# Substitutions in a minibinder against an Hpt domain-containing protein

The target is an Hpt domain-containing protein from Paracoccus.

Target sequence: MIDWKQVTDLRDKVGPDRLVVILDMALLDIEMRLRGLDARPQDLARELPILRRAAAEMGFSNCTALCRKAEEQLARQGHLDLGTAALKASFGHTRQIFLRDLPQVMAKMPSGSGPPRPP

Starting binder sequence: SEEEEREFEEILEELERRFREIGDDEDRIREFLNELRERYRRRLDPEYRELLDRLFDKMWPGVLSAPDEDIQRRFARFLVDILALNERRR

Here is the predicted structure of the unmutated complex.
């Protein structure tokens, strides 16, 4: 479940050439931070909000919701019952779908919100 | 940790300054990116070297073909984040 409005709004703001670079960097940043979650579990309180915001900026709605739930669980009980595995799985699946569908989204103007760019 | 944070801020400021001095000269940007990869690759453990290599591979065309202060700033910040993550590992 991807809210493509985030991507198309960014494309309207920065242009298609810069969009590709920014998206590649954002995906790599998410991967880097997911590795850090496993290596340093004491950093969860700091890293989960960062991951949630990164997911939201990419339109990864399912990942954003999972990050929020993990943040709430950590605040309530000081740990995650199931660790980070579900979070990593969600990001992995969403990344695959994102990369599969991105070229088609970019080839078509999104229906809905955001001002159209005149030629 | 405070000393590490200041060091990373100094690295970030140097990177931004160097990019501004070079401007949009593609050959000089290419030389600078190669220098950065060589310099920082040696400082990283193997798993973070792989992240560094992927950062440079993904950013290379964008930084070279459409130099932009925002892209260069994002690149510099990510490089510093890799360094910081390496230092904080157990």
């Amino acid at each position: 479940m991807i809210d493509w409005k985030q991507v198309t709004d960014l494309r309207d703001k920065v242009g298609p050439d810069r969009l590709v670079v920014i998206l590649d960097m954002a995906l790599l940043d998410i991967e880097m931070r997911l590795r850090g979650l496993d290596a340093r579990p004491q950093d969860l309180a700091r890293e989960l909000p960062i991951l949630r915001r990164a997911a939201a900026e990419m339109g990864f709605s399912n990942c954003t919701a999972l990050c929020r739930k993990a943040e709430e669980q950590l605040a309530r009980q000081g740990h995650l019952d199931l660790g980070t595995a579900a979070l990593k799985a969600s990001f992995g699946h969403t990344r695959q779908i994102f990369l599969r569908d991105l070229p088609q989204v970019m080839a078509k103007m999104p229906s809905g919100s955001g001002p159209p760019r005149p030629p | 940790s405070e000393e590490e944070e200041r060091e990373f801020e100094e690295i970030l400021e140097e990177l931004e300054r160097r990019f501004r001095e070079i401007g949009d000269d593609e050959d000089r940007i290419r030389e600078f990116l190669n220098e950065l990869r060589e310099r920082y690759r040696r400082r990283l453990d193997p798993e973070y070297r792989e992240l560094l290599d992927r950062l440079f591979d993904k950013m290379w065309p964008g930084v070279l073909s459409a130099p932009d202060e925002d892209i260069q700033r994002r690149f510099a910040r990510f490089l510093v984040d890799i360094l910081a993550l390496n230092e904080r590992r157990r």

All structures and binding outcomes described here are computed predictions, not measurements.

## L85Q

Versus the starting design, L85Q is predicted to bind far better. In binder helix 5, glutamine keeps the leucine's contact with target M32 and adds a hydrogen bond to target E47, while binder I82 also reaches M32. These additions may account for the gain. This becomes the working design.

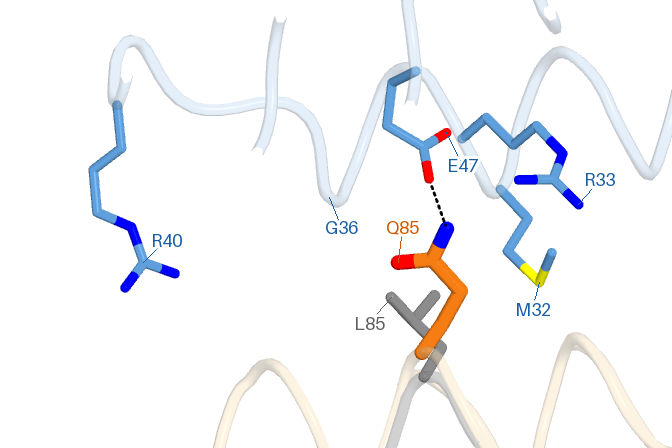
L85Q near target M32, R33, G36, R40 and E47, with the old side chain gray, the new one orange and target residues blue. These views use one predicted model apiece and draw its polar contacts as dashes; only those that persist from model to model count as bonds in the text.

## I71F and F78I

In predicted binding, I71F with F78I is inferior to the working design. Both lie in helix 5. F71 trades target I22 for M25, and the smaller I78 keeps target M25 and D29 but loses L28 and M32. Reduced coverage of this largely nonpolar patch is a plausible cause, though neither substitution is isolated.

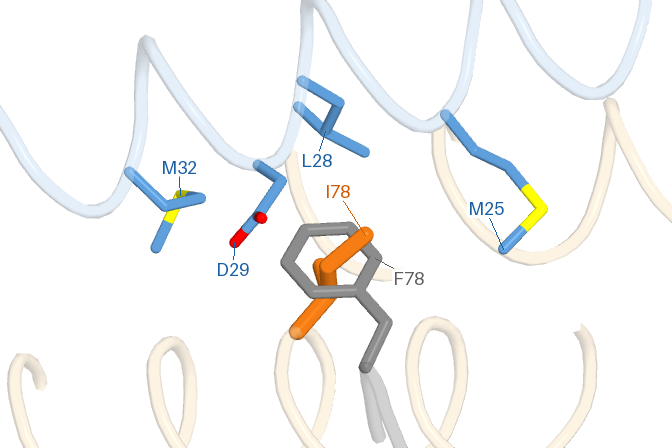
F78I with target M25, L28, D29 and M32.

## D68P, I71L, F78N and R88D

The prediction flags D68P, I71L, F78N and R88D for a large affinity loss. L71 retains target V21 and I22, but P68, in a loop, cannot form the salt bridge to target R18. N78 replaces broad aromatic packing with a hydrogen bond to the backbone of target M25, and D88 loses target R46 and E47. Any of these losses could contribute.

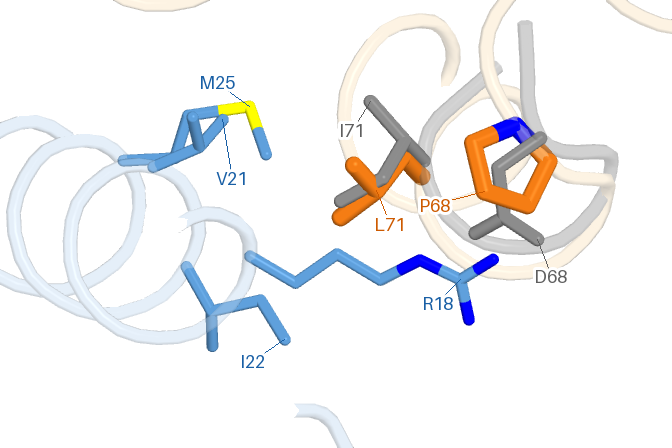
I71L and D68P with target R18, V21, I22 and M25.

## E47Y, D68E, D70R and F78E

Against the working design, E47Y, D68E, D70R and F78E together are expected to bind far worse. The binder cannot be placed reliably, so its new contacts are unknown. Binder E47 and D70 previously only graze the target. F78E is a likelier culprit, putting a carboxylate among nonpolar residues and beside target D29.

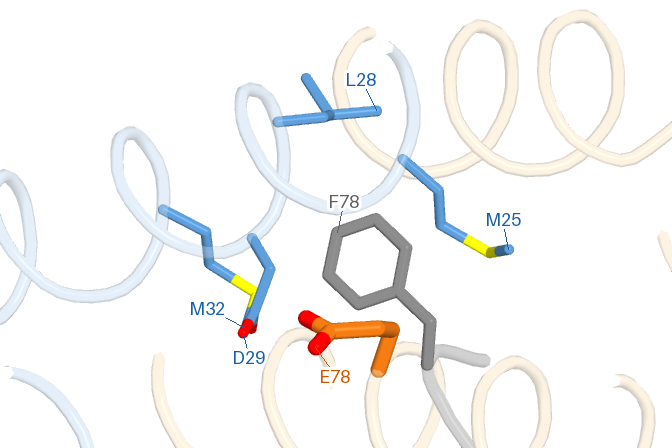
F78E laid onto the earlier design's pose, with target M25, L28, D29 and M32.

## R54E and F78I

R54E with F78I leaves modelled binding far inferior to that of the working design. In helix 3, R54 lies against target L28 and pairs with target E31. E54 pairs with target R35 instead and faces E31 with like charge, while I78 retains only target M25. The pose shifts and binder E50 loses its bridge to R35, suggesting disruption across both helices.

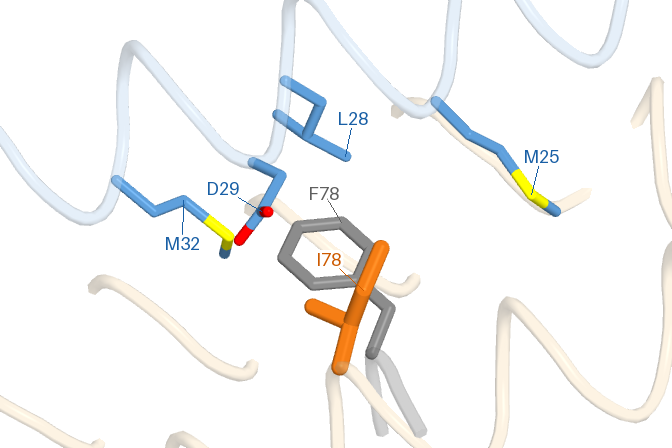
F78I beside target M25, L28, D29 and M32.

## R54E and D70E

A large affinity loss is forecast for R54E with D70E. No dependable binding arrangement emerges. D70E is a conservative change at a residue that only skims target I22, so the charge reversal opposite target E31 is the more probable cause.

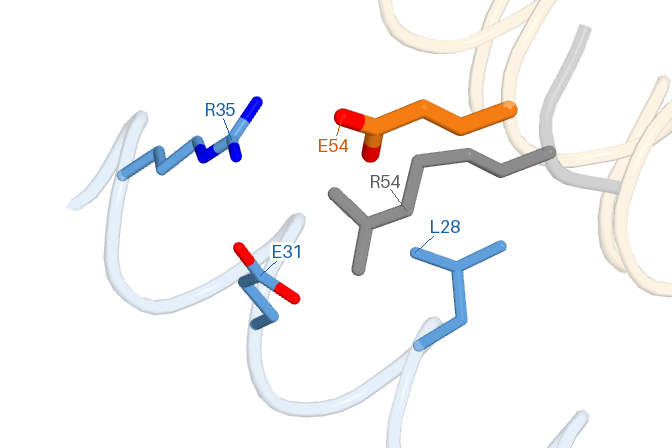
R54E with target L28, E31 and R35.

## M59Y and D68Q

Relative to the working design, M59Y with D68Q is predicted to bind worse. M59, in helix 3, rests against target V21 and M25, and D68 pairs with target R18. Neither replacement holds a lasting contact. Tyrosine may fit poorly where flexible methionine sits, and glutamine lacks the charge for a salt bridge.

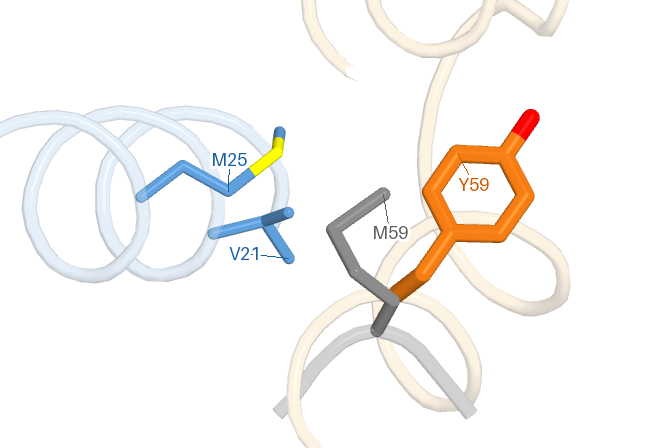
M59Y with target V21 and M25.

## S65V and Q85L

For predicted binding, S65V with Q85L is superior to the working design, and both are carried forward. The restored L85 gives up the hydrogen bond to target E47 and lies against target M32 and R33. Binder L55 gains target L28, and binder E47 gains a backbone hydrogen bond to target R35.

Position 65, in helix 4, has no persistent target contact with either side chain, yet it is now the only difference from the starting design. Valine may therefore act indirectly, through the binder's own structure. The contacts do not explain why both directions of change at position 85 accompany predicted gains.

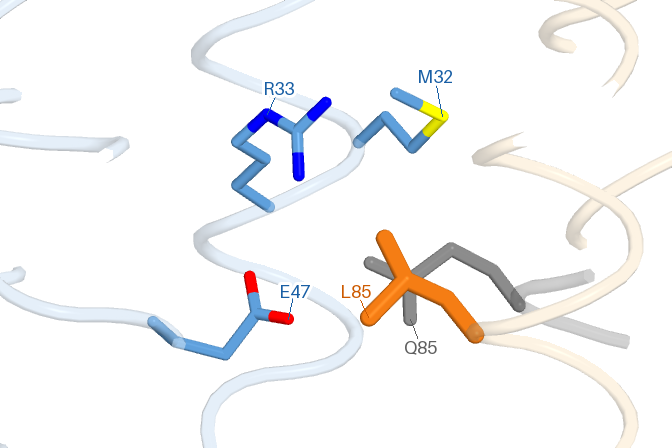
Q85L with target M32, R33 and E47.

## E47S, K58E, D68Q and F78R

The set E47S, K58E, D68Q and F78R is flagged for a large predicted drop in affinity. Its position on the target is unresolved. K58E turns a salt-bridge partner of target D24 into a like charge, and F78R brings a charge to target L28 and M32. Either could be disruptive, and the other substitutions may contribute.

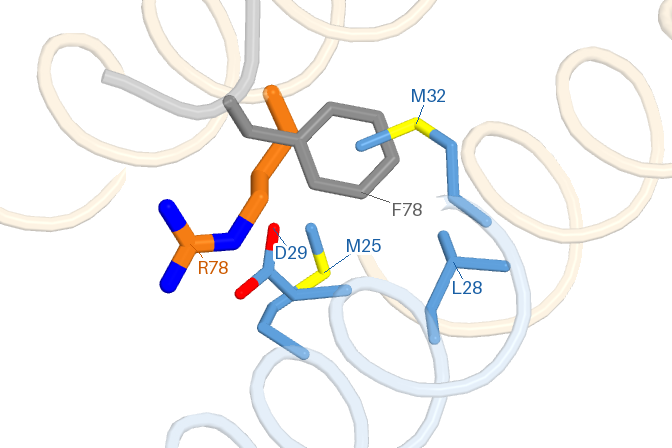
F78R with target M25, L28, D29 and M32.

## Y48F, K58I, V63P and D81K

Compared with the working design, Y48F, K58I, V63P and D81K are computed to bind worse. The binder adopts a different pose. I58 occupies the target patch of M25, L28, D29 and M32, K81 pairs with target D24, and P63 leaves target V21. Losing the original salt bridges, K58 to target D24 and D81 to target R33, may favor this rearrangement.

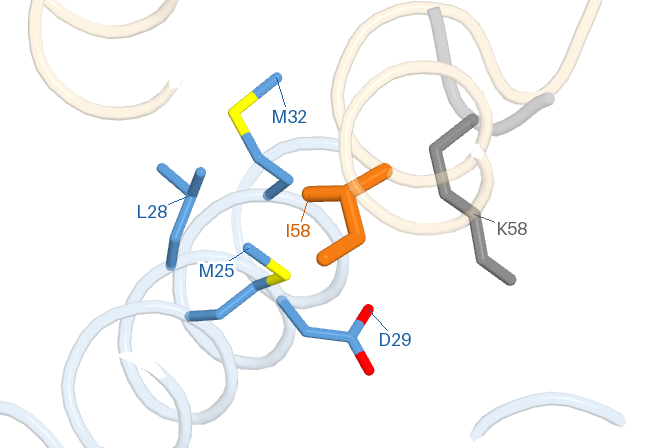
K58I with target M25, L28, D29 and M32, the old binder laid onto the new pose.

## Y48F

Y48F alone makes the binder far inferior to the working design in predicted binding. Y48, in helix 3, only brushes target R35 and G36, and F48 makes no stable contact. Binder R74 also loses its salt bridge to target E57. These modest changes do not readily explain so large an effect.

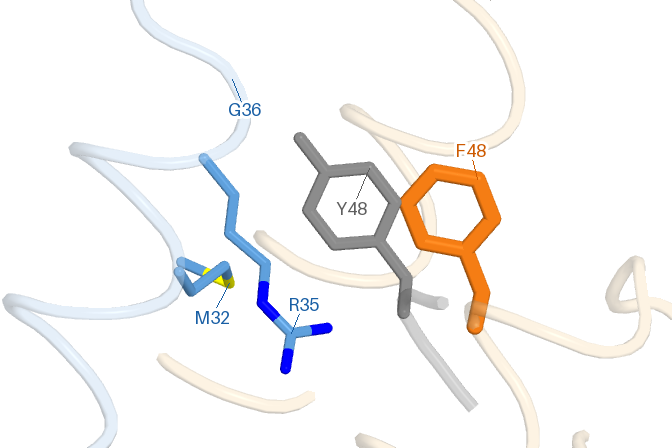
Y48F with target M32, R35 and G36.

## V63N and I71V

The model signals a large affinity loss for V63N with I71V. In helix 4, polar N63 abandons target V21. The shorter V71 touches V21 in place of target I22, and binder D68 loses contact with target R18. Thinner nonpolar packing at this end of the interface may be responsible.

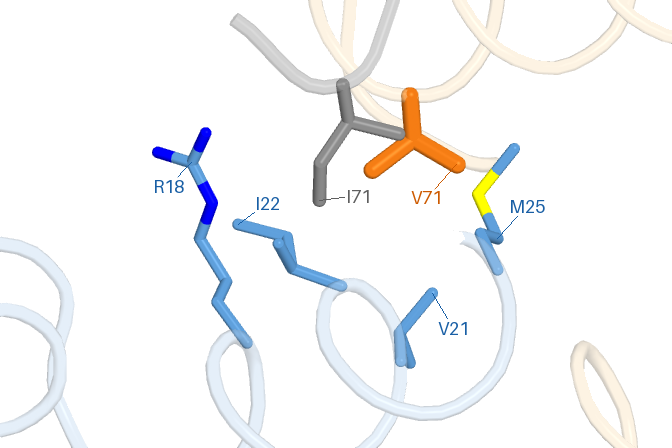
I71V with target R18, V21, I22 and M25.

## L51Y, R54N, V63F and R89E

Versus the working design, L51Y, R54N, V63F and R89E are predicted to bind about equally well, and are not retained. Y51 adds target L28 to its contacts with E31, M32 and R35. N54 loses the bridge to target E31 but also sheds like-charge proximity to target R35 and R95. F63 keeps target V21, and E89 pairs with R35. Gains and losses may cancel, so R54 appears replaceable in this setting.

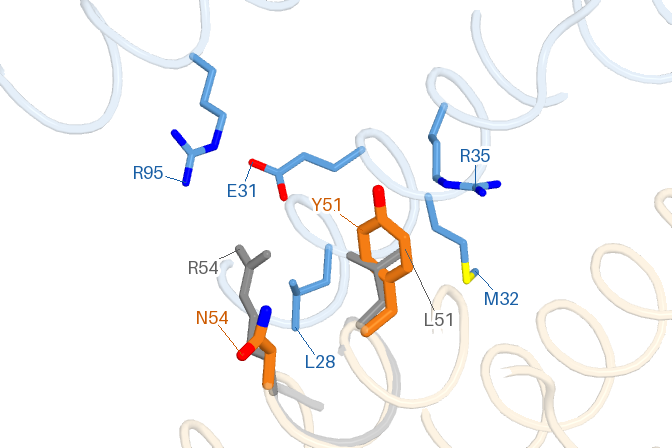
L51Y and R54N with target L28, E31, M32, R35 and R95.

## Q72M

In expected binding, Q72M is on par with the working design and is not kept. Neither side chain at this helix 5 position steadily touches the target, consistent with little effect.

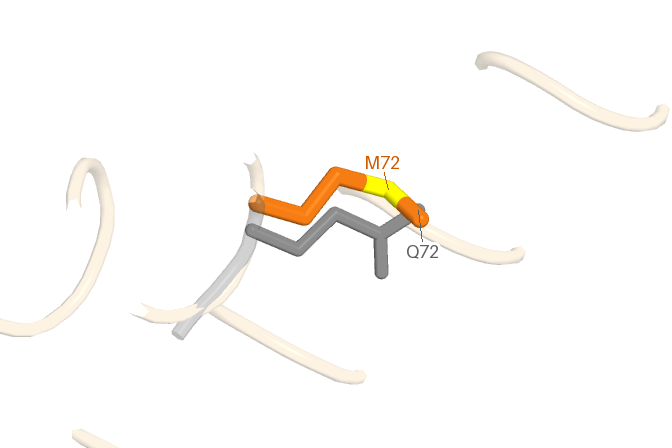
Q72M, with no target residue close enough to be drawn.

## Y48F, W60L, P67S and Q72M

The prediction flags Y48F, W60L, P67S and Q72M for an affinity gain, and all are carried forward. F48 now rests against target R35, whereas positions 60, 67 and 72 remain out of steady contact. Binder L64 takes over packing against target R18 from D68, and binder L85 reaches target E47. Since Y48F alone is predicted to be harmful and Q72M neutral, W60L or P67S may adjust the binder around helix 4 so that the combination fits.

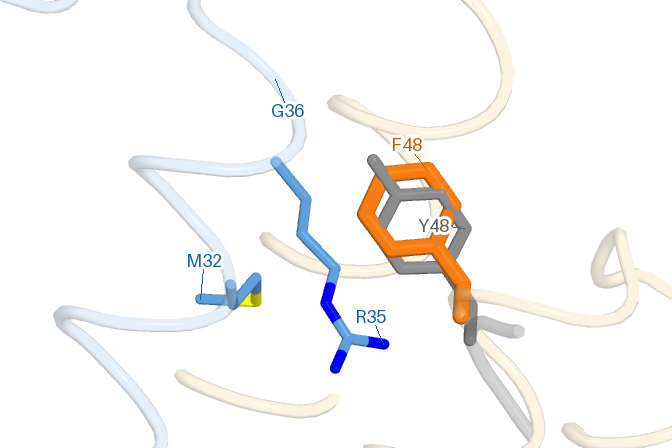
Y48F beside target M32, R35 and G36.

## F78I

Against the working design, F78I is predicted to bind far worse. Isoleucine touches target M25 and D29 but loses L28 and M32, and binder E47 and F48 both lose their contacts with target R35. Here the substitution is isolated, supporting the inference that the aromatic ring spans a patch that a shorter, branched side chain cannot.

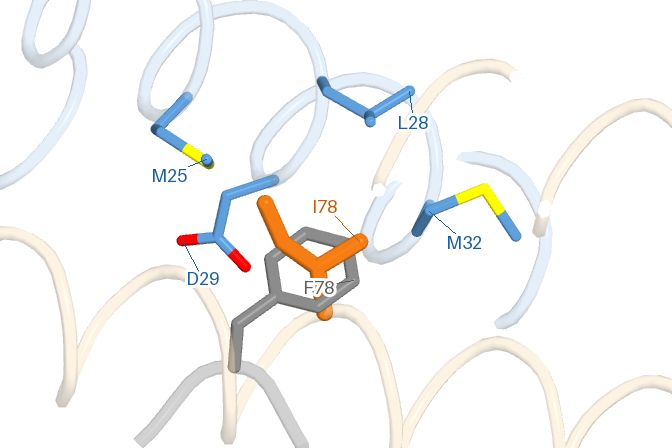
F78I among target M25, L28, D29 and M32.

## R74F

R74F renders modelled binding inferior to that of the working design. In helix 5, R74 lies along target I22 and M25 and forms a salt bridge with target E57. Phenylalanine keeps only M25, and binder I71 loses target R18 and I22. Arginine probably suits this site by combining a long aliphatic stem with a charged tip.

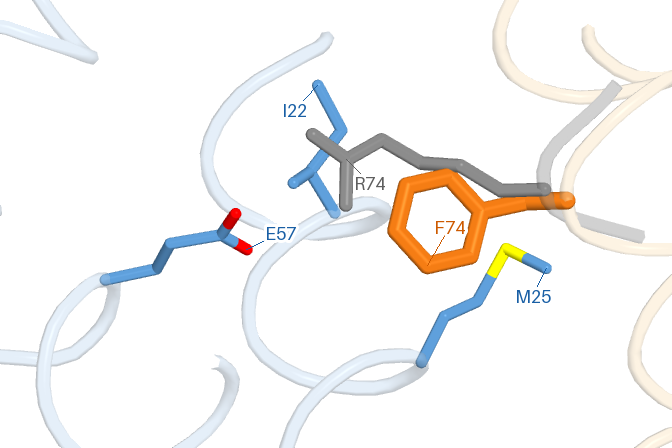
R74F with target I22, M25 and E57.

## R88V

An affinity loss is forecast for R88V. Late in helix 5, R88 makes a backbone hydrogen bond with target R40, pairs with target E47 and lies against target R46 despite their like charge. Valine only grazes target R40 and D43, and seems too short and nonpolar to replace these interactions.

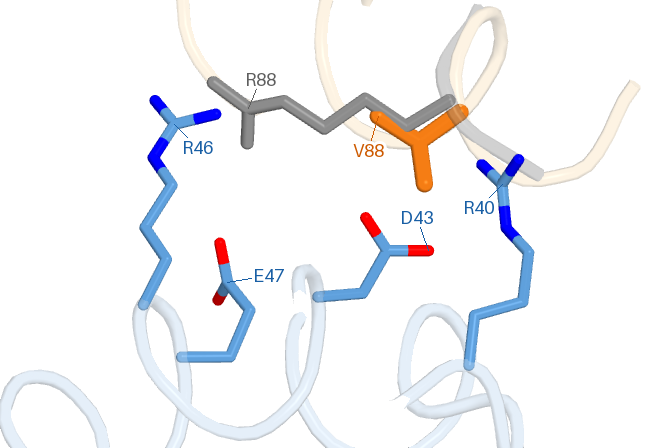
R88V with target R40, D43, R46 and E47.

## The final design

The best design carries Y48F, W60L, S65V, P67S and Q72M. It has a confidently modelled interface and is predicted to bind far better than the starting design.

Final binder sequence: SEEEEREFEEILEELERRFREIGDDEDRIREFLNELRERYRRRLDPEFRELLDRLFDKMLPGVLVASDEDIMRRFARFLVDILALNERRR

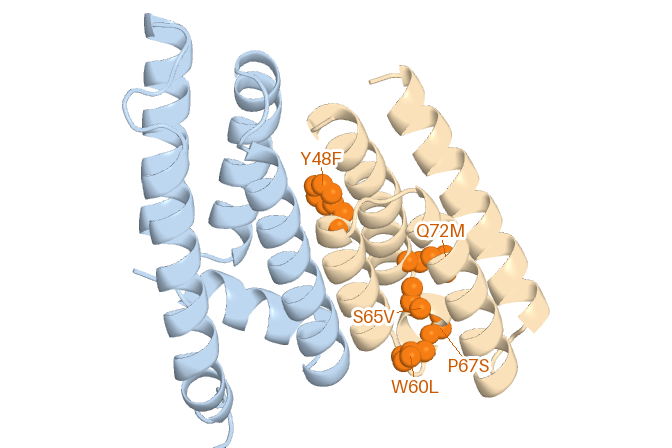
The final complex, with the target pale blue, the binder pale orange and side chains that differ from the start as orange spheres.

## What the predictions favor

The predictions favor a nonpolar center presented by binder helices 3 and 5. Phenylalanine at 78, over target L28, D29 and M32, is the best-supported requirement, since every design replacing it fares worse. Binder L51, L55, M59, I71 and I82 extend this surface across target V21, I22, M25, L28 and M32. Position 85 accommodates leucine or glutamine, depending on context.

Around this center, the favored side chains complement the target's charges. Arginines at 74 and 88, facing target E57 and E47, each outperform a nonpolar replacement. Binder E50, R54, K58, D68 and D81 pair with target R35, E31, D24, R18 and R33, respectively, though none is tested alone.

The predictions disfavor smaller, polar or charged residues at 78 and, less conclusively, acids at 54 or 58 and reduced nonpolar bulk at 63 and 71. Positions outside the interface also appear to matter, and F48 is favored only in combination with such changes.